Design review: a nanobody against a Sphingomonadaceae head-tail adaptor protein

The target was a head-tail adaptor protein from Sphingomonadaceae, and the binder was a 121-residue nanobody. All structures and binding effects described here were computed, and none was measured.

Target sequence: MSLDAGARDKRITIEARTVSEDGYGGEVETWSPYARPWADVIYGSGKEQREAAQQGGSQTASFEVLSNSKTRAISVINHRIAFDGGIWNITAKQDLGLNEGVRLTAIRAAG

Starting nanobody: QVQLVESGGGLVQAGGSLRLSCAASGFTFSDNTMHWYRQAPGKEREWVAAISSSGGRAHYADSVKGRFTISRDNAKNTVYLQMNSLKPEDTAVYYCNVEGGGGPTSIEDYWGQGTQVTVSS

Backbone model:
């Protein structure tokens, strides 16, 4: 069990991907706010941080949010996290308990 | 239309307890995370607590952890805040809130009118 998991609650922004046309037959990807839940932020272990660095990221973390209809619908393909001045790409989503919580594992994007 | 009506506020001495209620209507209550916020005179509104749609998991601001408990009764469309060990700094108007208007496409918050809590020293 993680003894640090509930030490602090942080407000995060979940963004959703929208794809539209650019007027020339191409596609334009935009990101817009989807939800702003409170999260328990749990930074990765030393092993997880090394793995994130090998993938070009600067940090890894898990974001645990409360379960509701919006957070249960988050996907690794169509959503990302804006937090602490950076964009975090979601690599895994896990539903916790029976509609209690959602855990989002994410890597902070380099750049 | 979304309606949130808080009640249960009042005057209490430091160290005392109060239980706030928020009756909700106009949205699918059991689909939504519910929140409590508070606003002291001259200060910005601050987040206090949140509870999952099922009621099985809660989060709290550091300033209230161990003293306040959020709960909900989905059969009554009501969220509660049990406030124990109250301090003068807990004096504020307390607001119930549903994030995103209760609907799947909105991120706008809806707020109740608030209930006053006053903690005397």
């Amino acid at each position: 069990m993680s003894l640090d998991a509930g030490a602090r609650d942080k407000r995060i922004t979940i963004e959703a991907r929208t794809v539209s046309e650019d007027g020339y037959g191409g596609e334009v990807e935009t990101w817009s706010p989807y939800a702003r839940p409170w999260a328990d932020v749990i930074y990765g272990s030393g092993k997880e941080q090394r793995e994130a660095a090998q993938q070009g990221g600067s940090q890894t973390a898990s974001f645990e949010v409360l379960s509701n209809s919006k957070t249960r619908a988050i996907s690794v393909i169509n959503h990302r996290i804006a937090f602490d001045g950076g964009i975090w790409n979601i690599t895994a989503k896990q539903d916790l308990g029976l509609n209690e919580g959602v855990r989002l594992t994410a890597i902070r994007a380099a750049g | 239309q979304v309606q949130l009506v808080e009640s249960g506020g009042g005057l209490v001495q430091a160290g005392g307890s109060l239980r706030l209620s928020c009756a909700a209507s106009g949205f699918t209550f059991s689909d939504n995370t519910m929140h409590w916020y508070r606003q002291a005179p001259g200060k910005e509104r601050e987040w206090v607590a949140a509870i999952s749609s099922s009621g099985g998991r809660a989060h709290y601001a550091d300033s209230v952890k161990g003293r306040f408990t959020i709960s909900r009764d989905n059969a009554k469309n009501t969220v509660y805040l049990q406030m124990n060990s109250l301090k003068p700094e807990d004096t504020a108007v307390y607001y119930c809130n549903v994030e995103g208007g209760g609907g799947p496409t909105s991120i706008e918050d809806y707020w109740g009118q608030g209930t006053q809590v006053t903690v005397s020293s």

The site on the target combined the nonpolar side chains of W38 and L66 with a polar stretch from S67 to R72, the acidic E64 and E100, and strand residues P33 and Y34. Nanobody positions are numbered sequentially, without an antibody scheme. Every mutation was made in the binder, on the best design so far, called the baseline.

1. A58L+E99M. Binder A58 in CDR2 grazed target L66, while E99 in CDR3 lay against target R36 and hydrogen-bonded to its backbone. This variant was predicted to lose much of its affinity. No reliable pose emerged. Methionine cannot reproduce glutamate's polar bonding, a plausible cause, although the larger leucine may also have interfered.

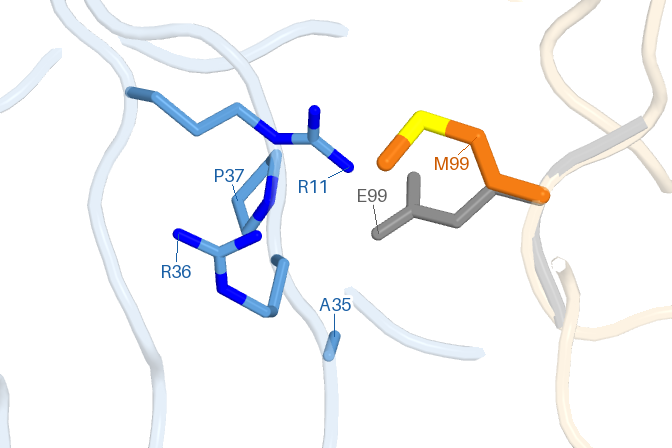
E99M laid onto the baseline pose near target R11, A35, R36 and P37, with the old side chain gray, the new one orange and target residues blue. These views use one predicted model apiece and draw its polar contacts as dashes; the description keeps to bonds found in a majority of the models.

2. I51K+G56F. These CDR2 residues made only slight contact, I51 with target L66 and G56 with target E100. Next to the baseline, the variant was predicted to bind far worse, and it could not be placed with confidence. Position 51 usually faces a nanobody's core, where lysine is unfavorable, and phenylalanine may have been too large for the turn at 56.

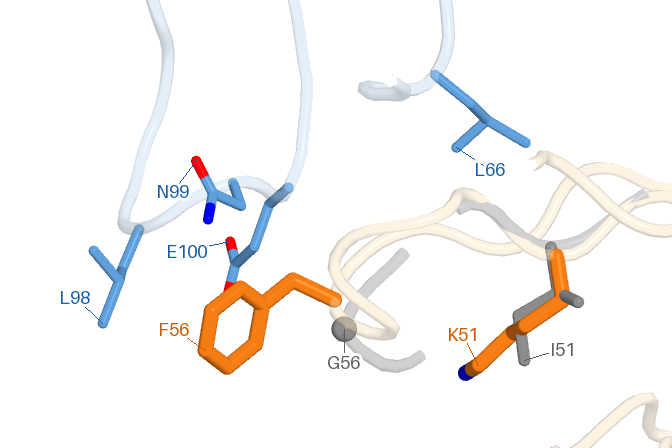
G56F and I51K laid onto the baseline pose beside target L66, L98, N99 and E100.

3. S52K+S53Y. In CDR2, S52 rested on target L66 and E100. S53 lay against target N68 and hydrogen-bonded to R72 and the backbone of S67. The modelled affinity trailed the baseline's by a wide margin, with no dependable pose. Two long side chains probably could not fit where the serines had let the backbones approach closely.

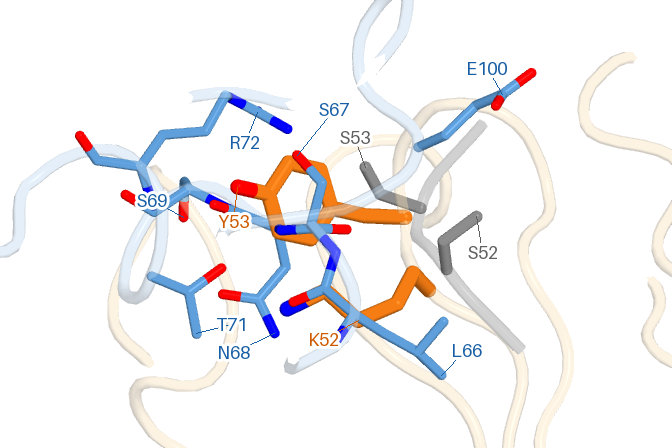
S53Y and S52K laid onto the baseline pose among target L66 to S69, T71, R72 and E100.

4. T33L+H59Y. Binder T33 in CDR1 and H59 in CDR2 both leaned on target L66, and T33 also hydrogen-bonded to target N68. The pair was predicted to weaken binding greatly. The binding mode became uncertain. Leucine lacks the hydroxyl that bonded to N68, but the tyrosine's share of the loss could not be separated.

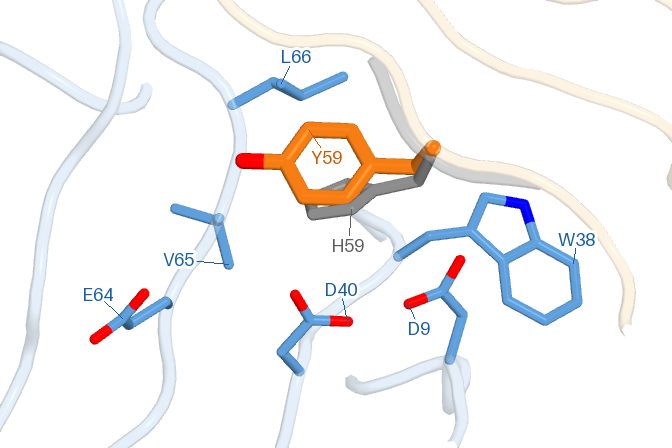
H59Y laid onto the baseline pose near target D9, W38, D40, E64, V65 and L66.

5. A50V+S106R. A50 in CDR2 brushed target L66, and S106 in CDR3 made a backbone hydrogen bond to target K70. The variant lost affinity in the prediction. V50 pressed more fully on L66, but R106 found no lasting partner, and binder W47 came away from target D9. The extra packing apparently did not repay these losses, and arginine near K70 may have added repulsion.

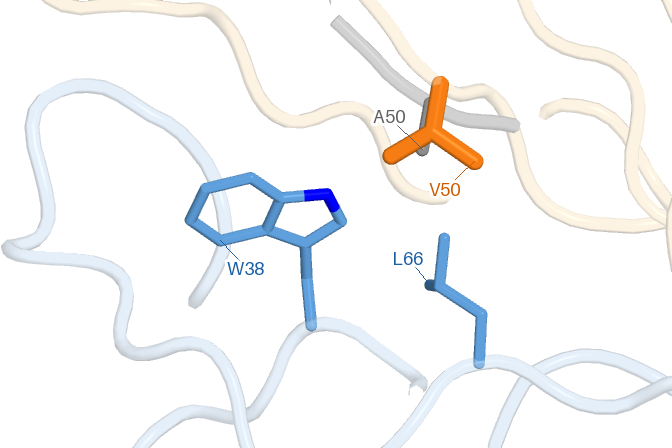
A50V with target W38 and L66.

6. D31E+S53T. D31 in CDR1 lay against target S69, bonded backbone to backbone, while S53 held target S67, N68 and R72. The variant was modelled as binding worse than the baseline. E31 formed a salt bridge with R72, and binder H59 reached target A39. However, the S69 contacts disappeared and T53 kept only its packing on N68, suggesting that the original hydrogen bonds were worth more than the new charge pair.

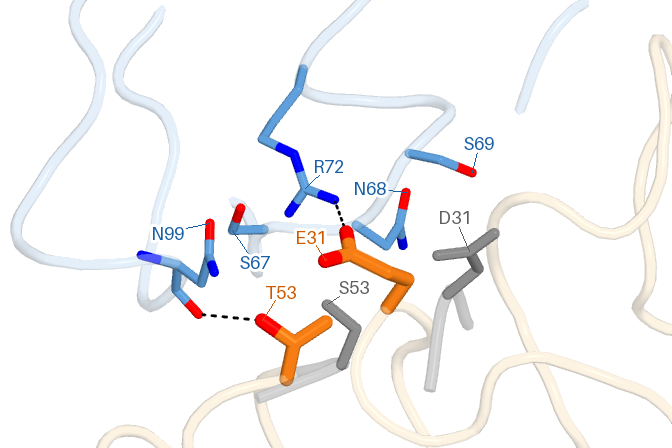
S53T and D31E near target S67, N68, S69, R72 and N99.

7. A50L+S52P. A50 sat at the edge of target L66, and S52 lay against L66 and E100. Predicted affinity fell short of the baseline's. The binder shifted, with L50 meeting target L3 and P52 retaining only E100. Binder W47 exchanged target D9 and W38 for D4 and A5, and T33 lost its bond to target N68. Added bulk or a stiffened loop may have forced this less favorable seating.

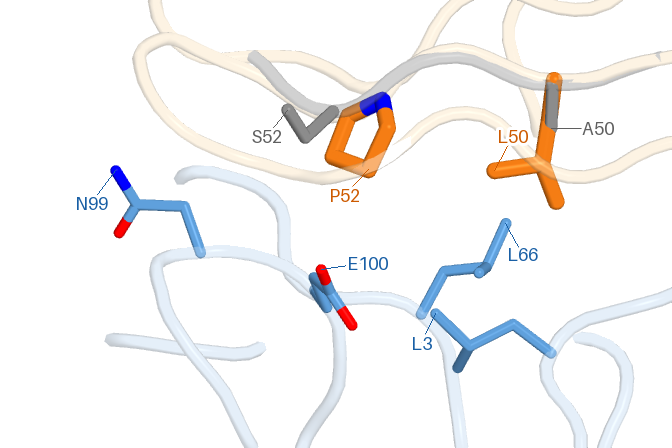
S52P and A50L near target L3, L66, N99 and E100, with the old binder laid onto the new pose.

8. G56D+G103S. G56 just reached target E100, and G103 in CDR3 just reached target K70. The computed effect was weaker binding. D56 made no persistent contact, and S103 remained marginal to K70. Aspartate may have been repelled by E100, though losing either glycine could also have strained a loop.

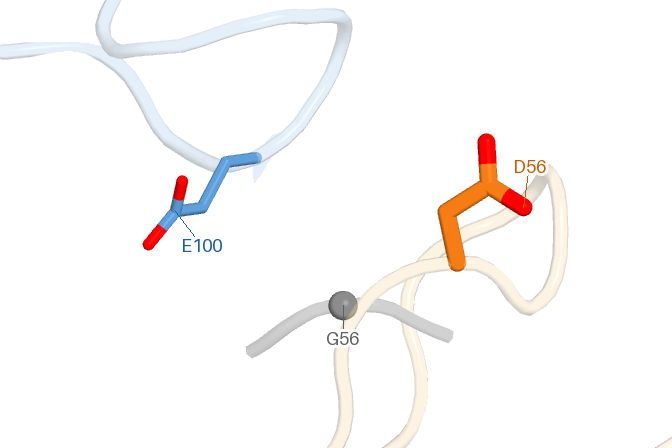
G56D beside target E100.

9. A50V+G56Y. The original residues skimmed target L66 and E100, respectively. The variant was predicted to lose affinity heavily, and it gave no trustworthy pose. A50V had been compatible with a defined pose in variant 5, so suspicion fell on the tyrosine. Together with variant 2, this suggested little room for a ring at position 56.

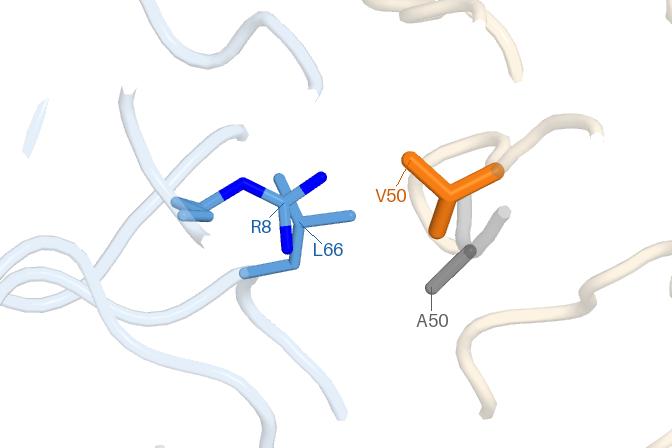
A50V with target R8 and L66.

10. D31N+T33A. In CDR1, D31 bonded to the backbone of target S69, while T33 touched target L66 and hydrogen-bonded to N68. Against the baseline, predicted binding was far worse, with the pose unresolved. Like leucine earlier, alanine removed the hydroxyl at 33. Neutralizing D31 near target K70 and R72 could also have cost attraction.

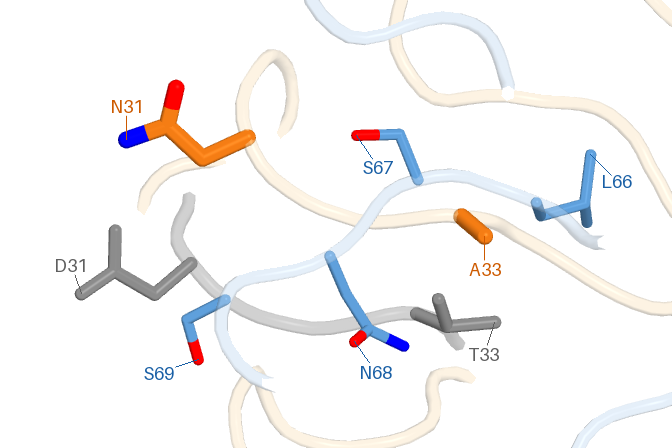
T33A and D31N near target L66, S67, N68 and S69.

11. H59F+E108K. H59 rested on target L66, whereas E108 in CDR3 had no regular contact. The predicted affinity exceeded the baseline's, and both mutations were carried forward. F59 spread across target W38, A39, E64, V65 and L66. K108 stayed unengaged, and binder D62 came close to the like-charged target D9. A nonpolar ring on this largely hydrophobic patch was the likeliest source of the gain, although it was never tested alone. The result also suggested that variant 4 had suffered from T33L or the tyrosine's hydroxyl, more than from ring size.

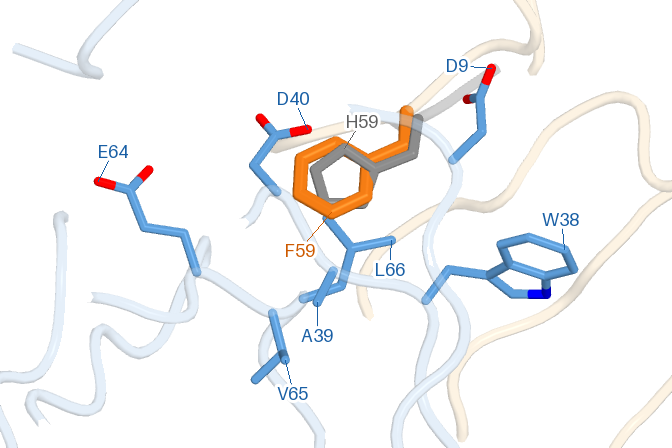
H59F among target D9, W38, A39, D40, E64, V65 and L66.

12. S54P+T105I. S54 in CDR2 lay against target N99 and hydrogen-bonded to its backbone, while T105 in CDR3 grazed target K70. These mutations sharply weakened modelled binding. P54 only skimmed target R72 and N99, and I105 had no stable partner. The pose moved and picked up other contacts, but framework W47 left target D9 and W38, and framework Y37 lost its bond to target R11. Proline, which cannot donate a hydrogen bond, may have started the displacement.

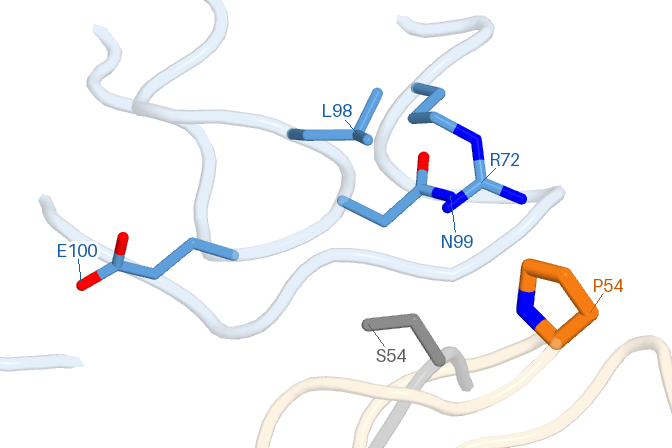
S54P near target R72, L98, N99 and E100.

13. G100L+P104E. In CDR3, binder G100 had no consistent contact, and P104 made a backbone hydrogen bond to target K70. The variant gained predicted affinity and became the baseline, adding both mutations to H59F+E108K. L100 only brushed K70, E104 was unengaged, and the backbone bonds from positions 104 and 106 to K70 were lost. However, binder E99 gained salt bridges with target R11 and K70, and binder D62 gained a backbone hydrogen bond to target D9. The benefit was probably indirect, through a reshaped loop that positioned E99 better, and neither mutation could be credited alone.

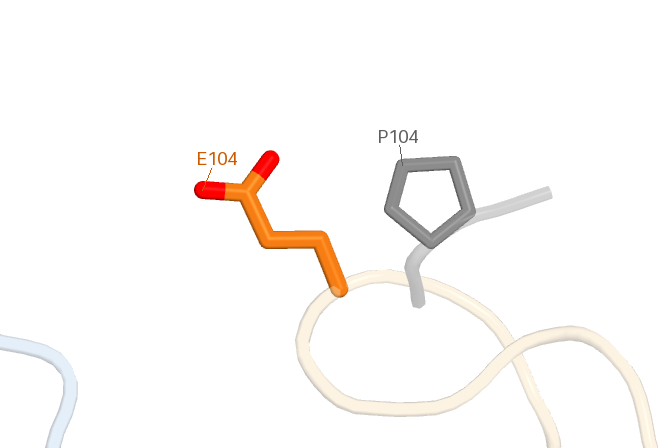
P104E, with the old binder laid onto the new pose and no target residue close enough to draw.

14. I51Q+S53P. I51 lay at the margin of target L66, while S53 engaged target S67, N68 and R72. Compared with the new baseline, the variant was expected to bind far worse. It had no convincing pose. Proline removed both the hydroxyl and the backbone NH at 53, and glutamine put a polar group at a normally buried position.

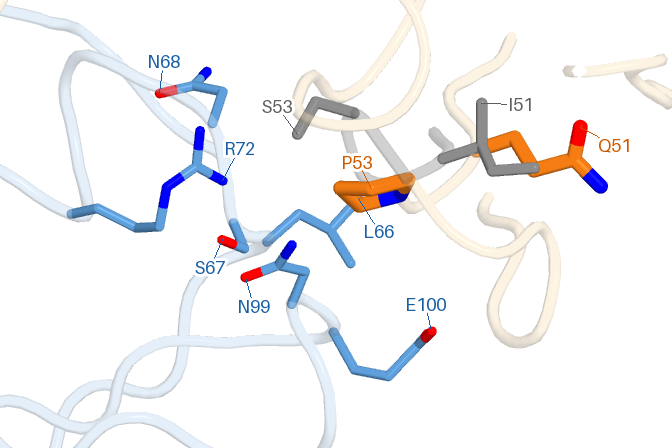
S53P and I51Q near target L66, S67, N68, R72, N99 and E100.

15. S52A+G56N. S52 contacted target L66 and E100, and G56 lightly touched E100. The computed affinity roughly equalled the baseline's, and the mutations were not kept. A52 held L66 but lost E100, while N56 hydrogen-bonded to the backbone of target L98. The changes may have offset each other. A small residue at 52 and a modest, neutral one at 56 appeared tolerable together.

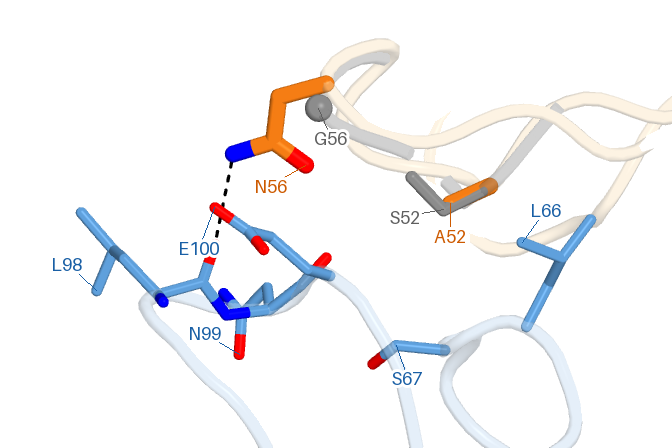
S52A and G56N near target L66, S67, L98, N99 and E100.

16. D31S+S53G. D31 held target S69 through packing and backbone hydrogen bonds, next to the bonds from S53 to target S67 and R72. The predicted effect was a severe weakening, and no pose was well supported. Glycine removed the hydroxyl and loosened the loop, while serine removed the charge at 31. Small size alone was apparently not enough at these positions.

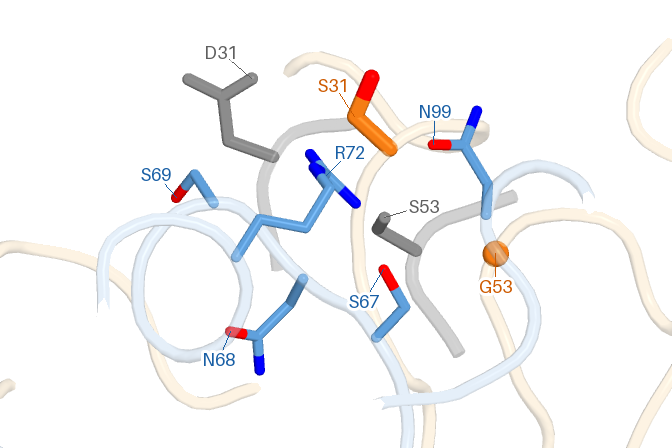
D31S and S53G near target S67, N68, S69, R72 and N99.

17. G102N+D109N. In CDR3, G102 skimmed target P33 and Y34, and D109 skimmed target R11. The variant suffered a large loss of predicted affinity. Neither asparagine kept a contact. Binder T33 regained target L66, but E99 stopped packing on target R36 and D31 lost a bond to target S69. These changes did not readily explain so large a drop; altered loop shape or lost charge near R11 may have contributed.

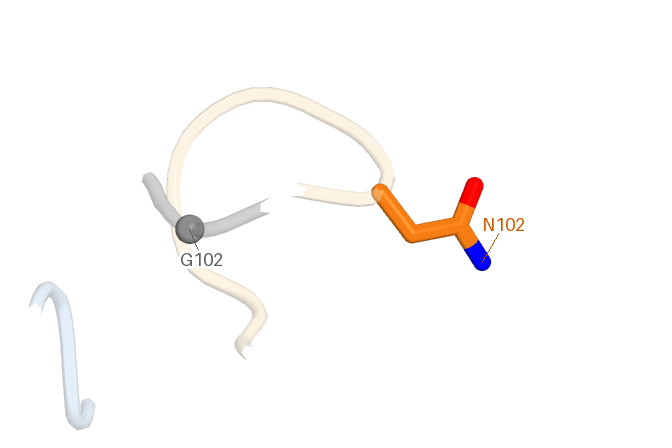
G102N, with the old binder laid onto the new pose and no target residue near enough to show.

18. A50I+R57F. A50 brushed target L66, while R57 in CDR2 formed a salt bridge with target E64 and lay across L66 and E100. Modelled binding was far worse than the baseline's, without a credible pose. Phenylalanine removed a positive charge from between two acidic residues, and isoleucine may have crowded position 50.

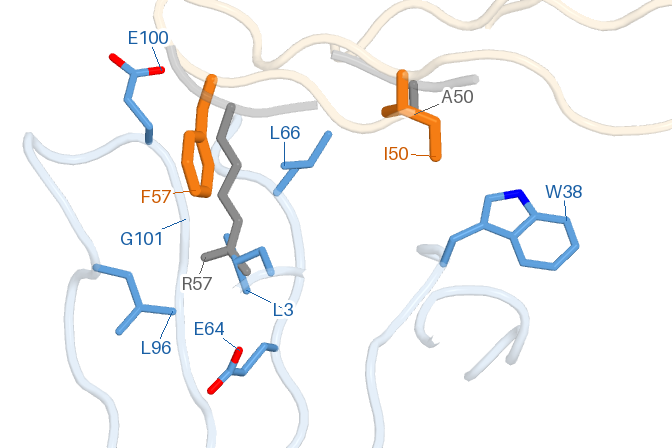
R57F and A50I near target L3, W38, E64, L66, L96, E100 and G101.

19. N32Q+E99N. N32 in CDR1 grazed target N68. Binder E99 formed salt bridges with target R11 and K70, besides packing and bonding at R36. The predicted affinity lay far below the baseline's, and the binder could not be reliably placed. Shorter, neutral asparagine could not maintain the salt bridges, which probably mattered, though N32Q was not tested separately.

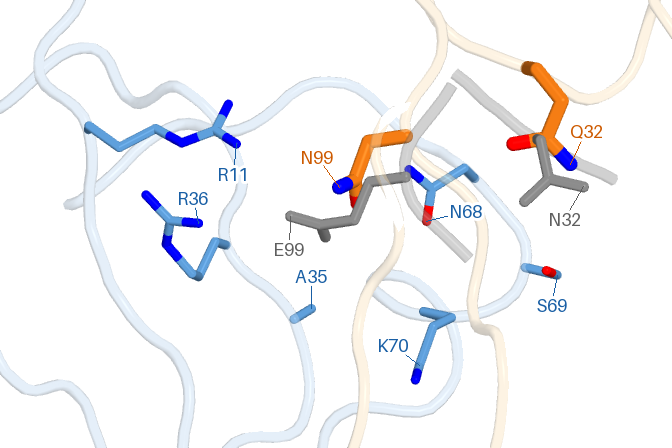
E99N and N32Q near target R11, A35, R36, N68, S69 and K70.

The best design was variant 13, carrying H59F+G100L+P104E+E108K. It was predicted to bind far better than the starting nanobody, with a confidently modelled interface.

Final sequence: QVQLVESGGGLVQAGGSLRLSCAASGFTFSDNTMHWYRQAPGKEREWVAAISSSGGRAFYADSVKGRFTISRDNAKNTVYLQMNSLKPEDTAVYYCNVELGGGETSIKDYWGQGTQVTVSS

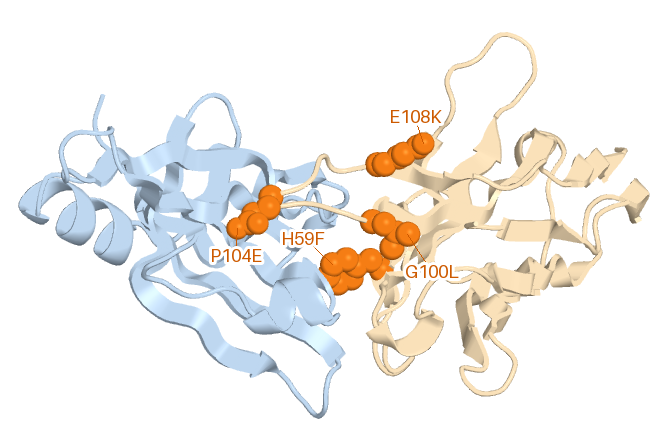
The final complex, with the target pale blue, the binder pale orange and side chains that differ from the start as orange spheres.

For this target, the predictions favored nonpolar packing flanked by closely fitted polar contacts. Binder F59 and W47 supplied aromatic cover, F59 over the patch from target W38 to L66 and W47 over W38 and D9, while binder I107 covered target P33 to R36. Two charges complemented the target: arginine at binder 57 for target E64, and glutamate at binder 99 for target R11 and K70. Short polar residues held the other edge, with binder D31 on target S69, T33 on N68, S53 on S67 and R72, and S54 on N99. In CDR3, L100 with E104 accompanied a loop whose G101 and G103 bonded through their backbones to target K70, S32 and P33.

The predictions disfavored residues larger than alanine at binder 50, polar replacements at 51, bulk at 52, rings or negative charge at 56, and proline at 52 to 54. Every variant that replaced D31, T33, S53, R57 or E99 also had weaker predicted binding. Because mutations always came in pairs, these preferences are inferences about each position, and all await experimental testing.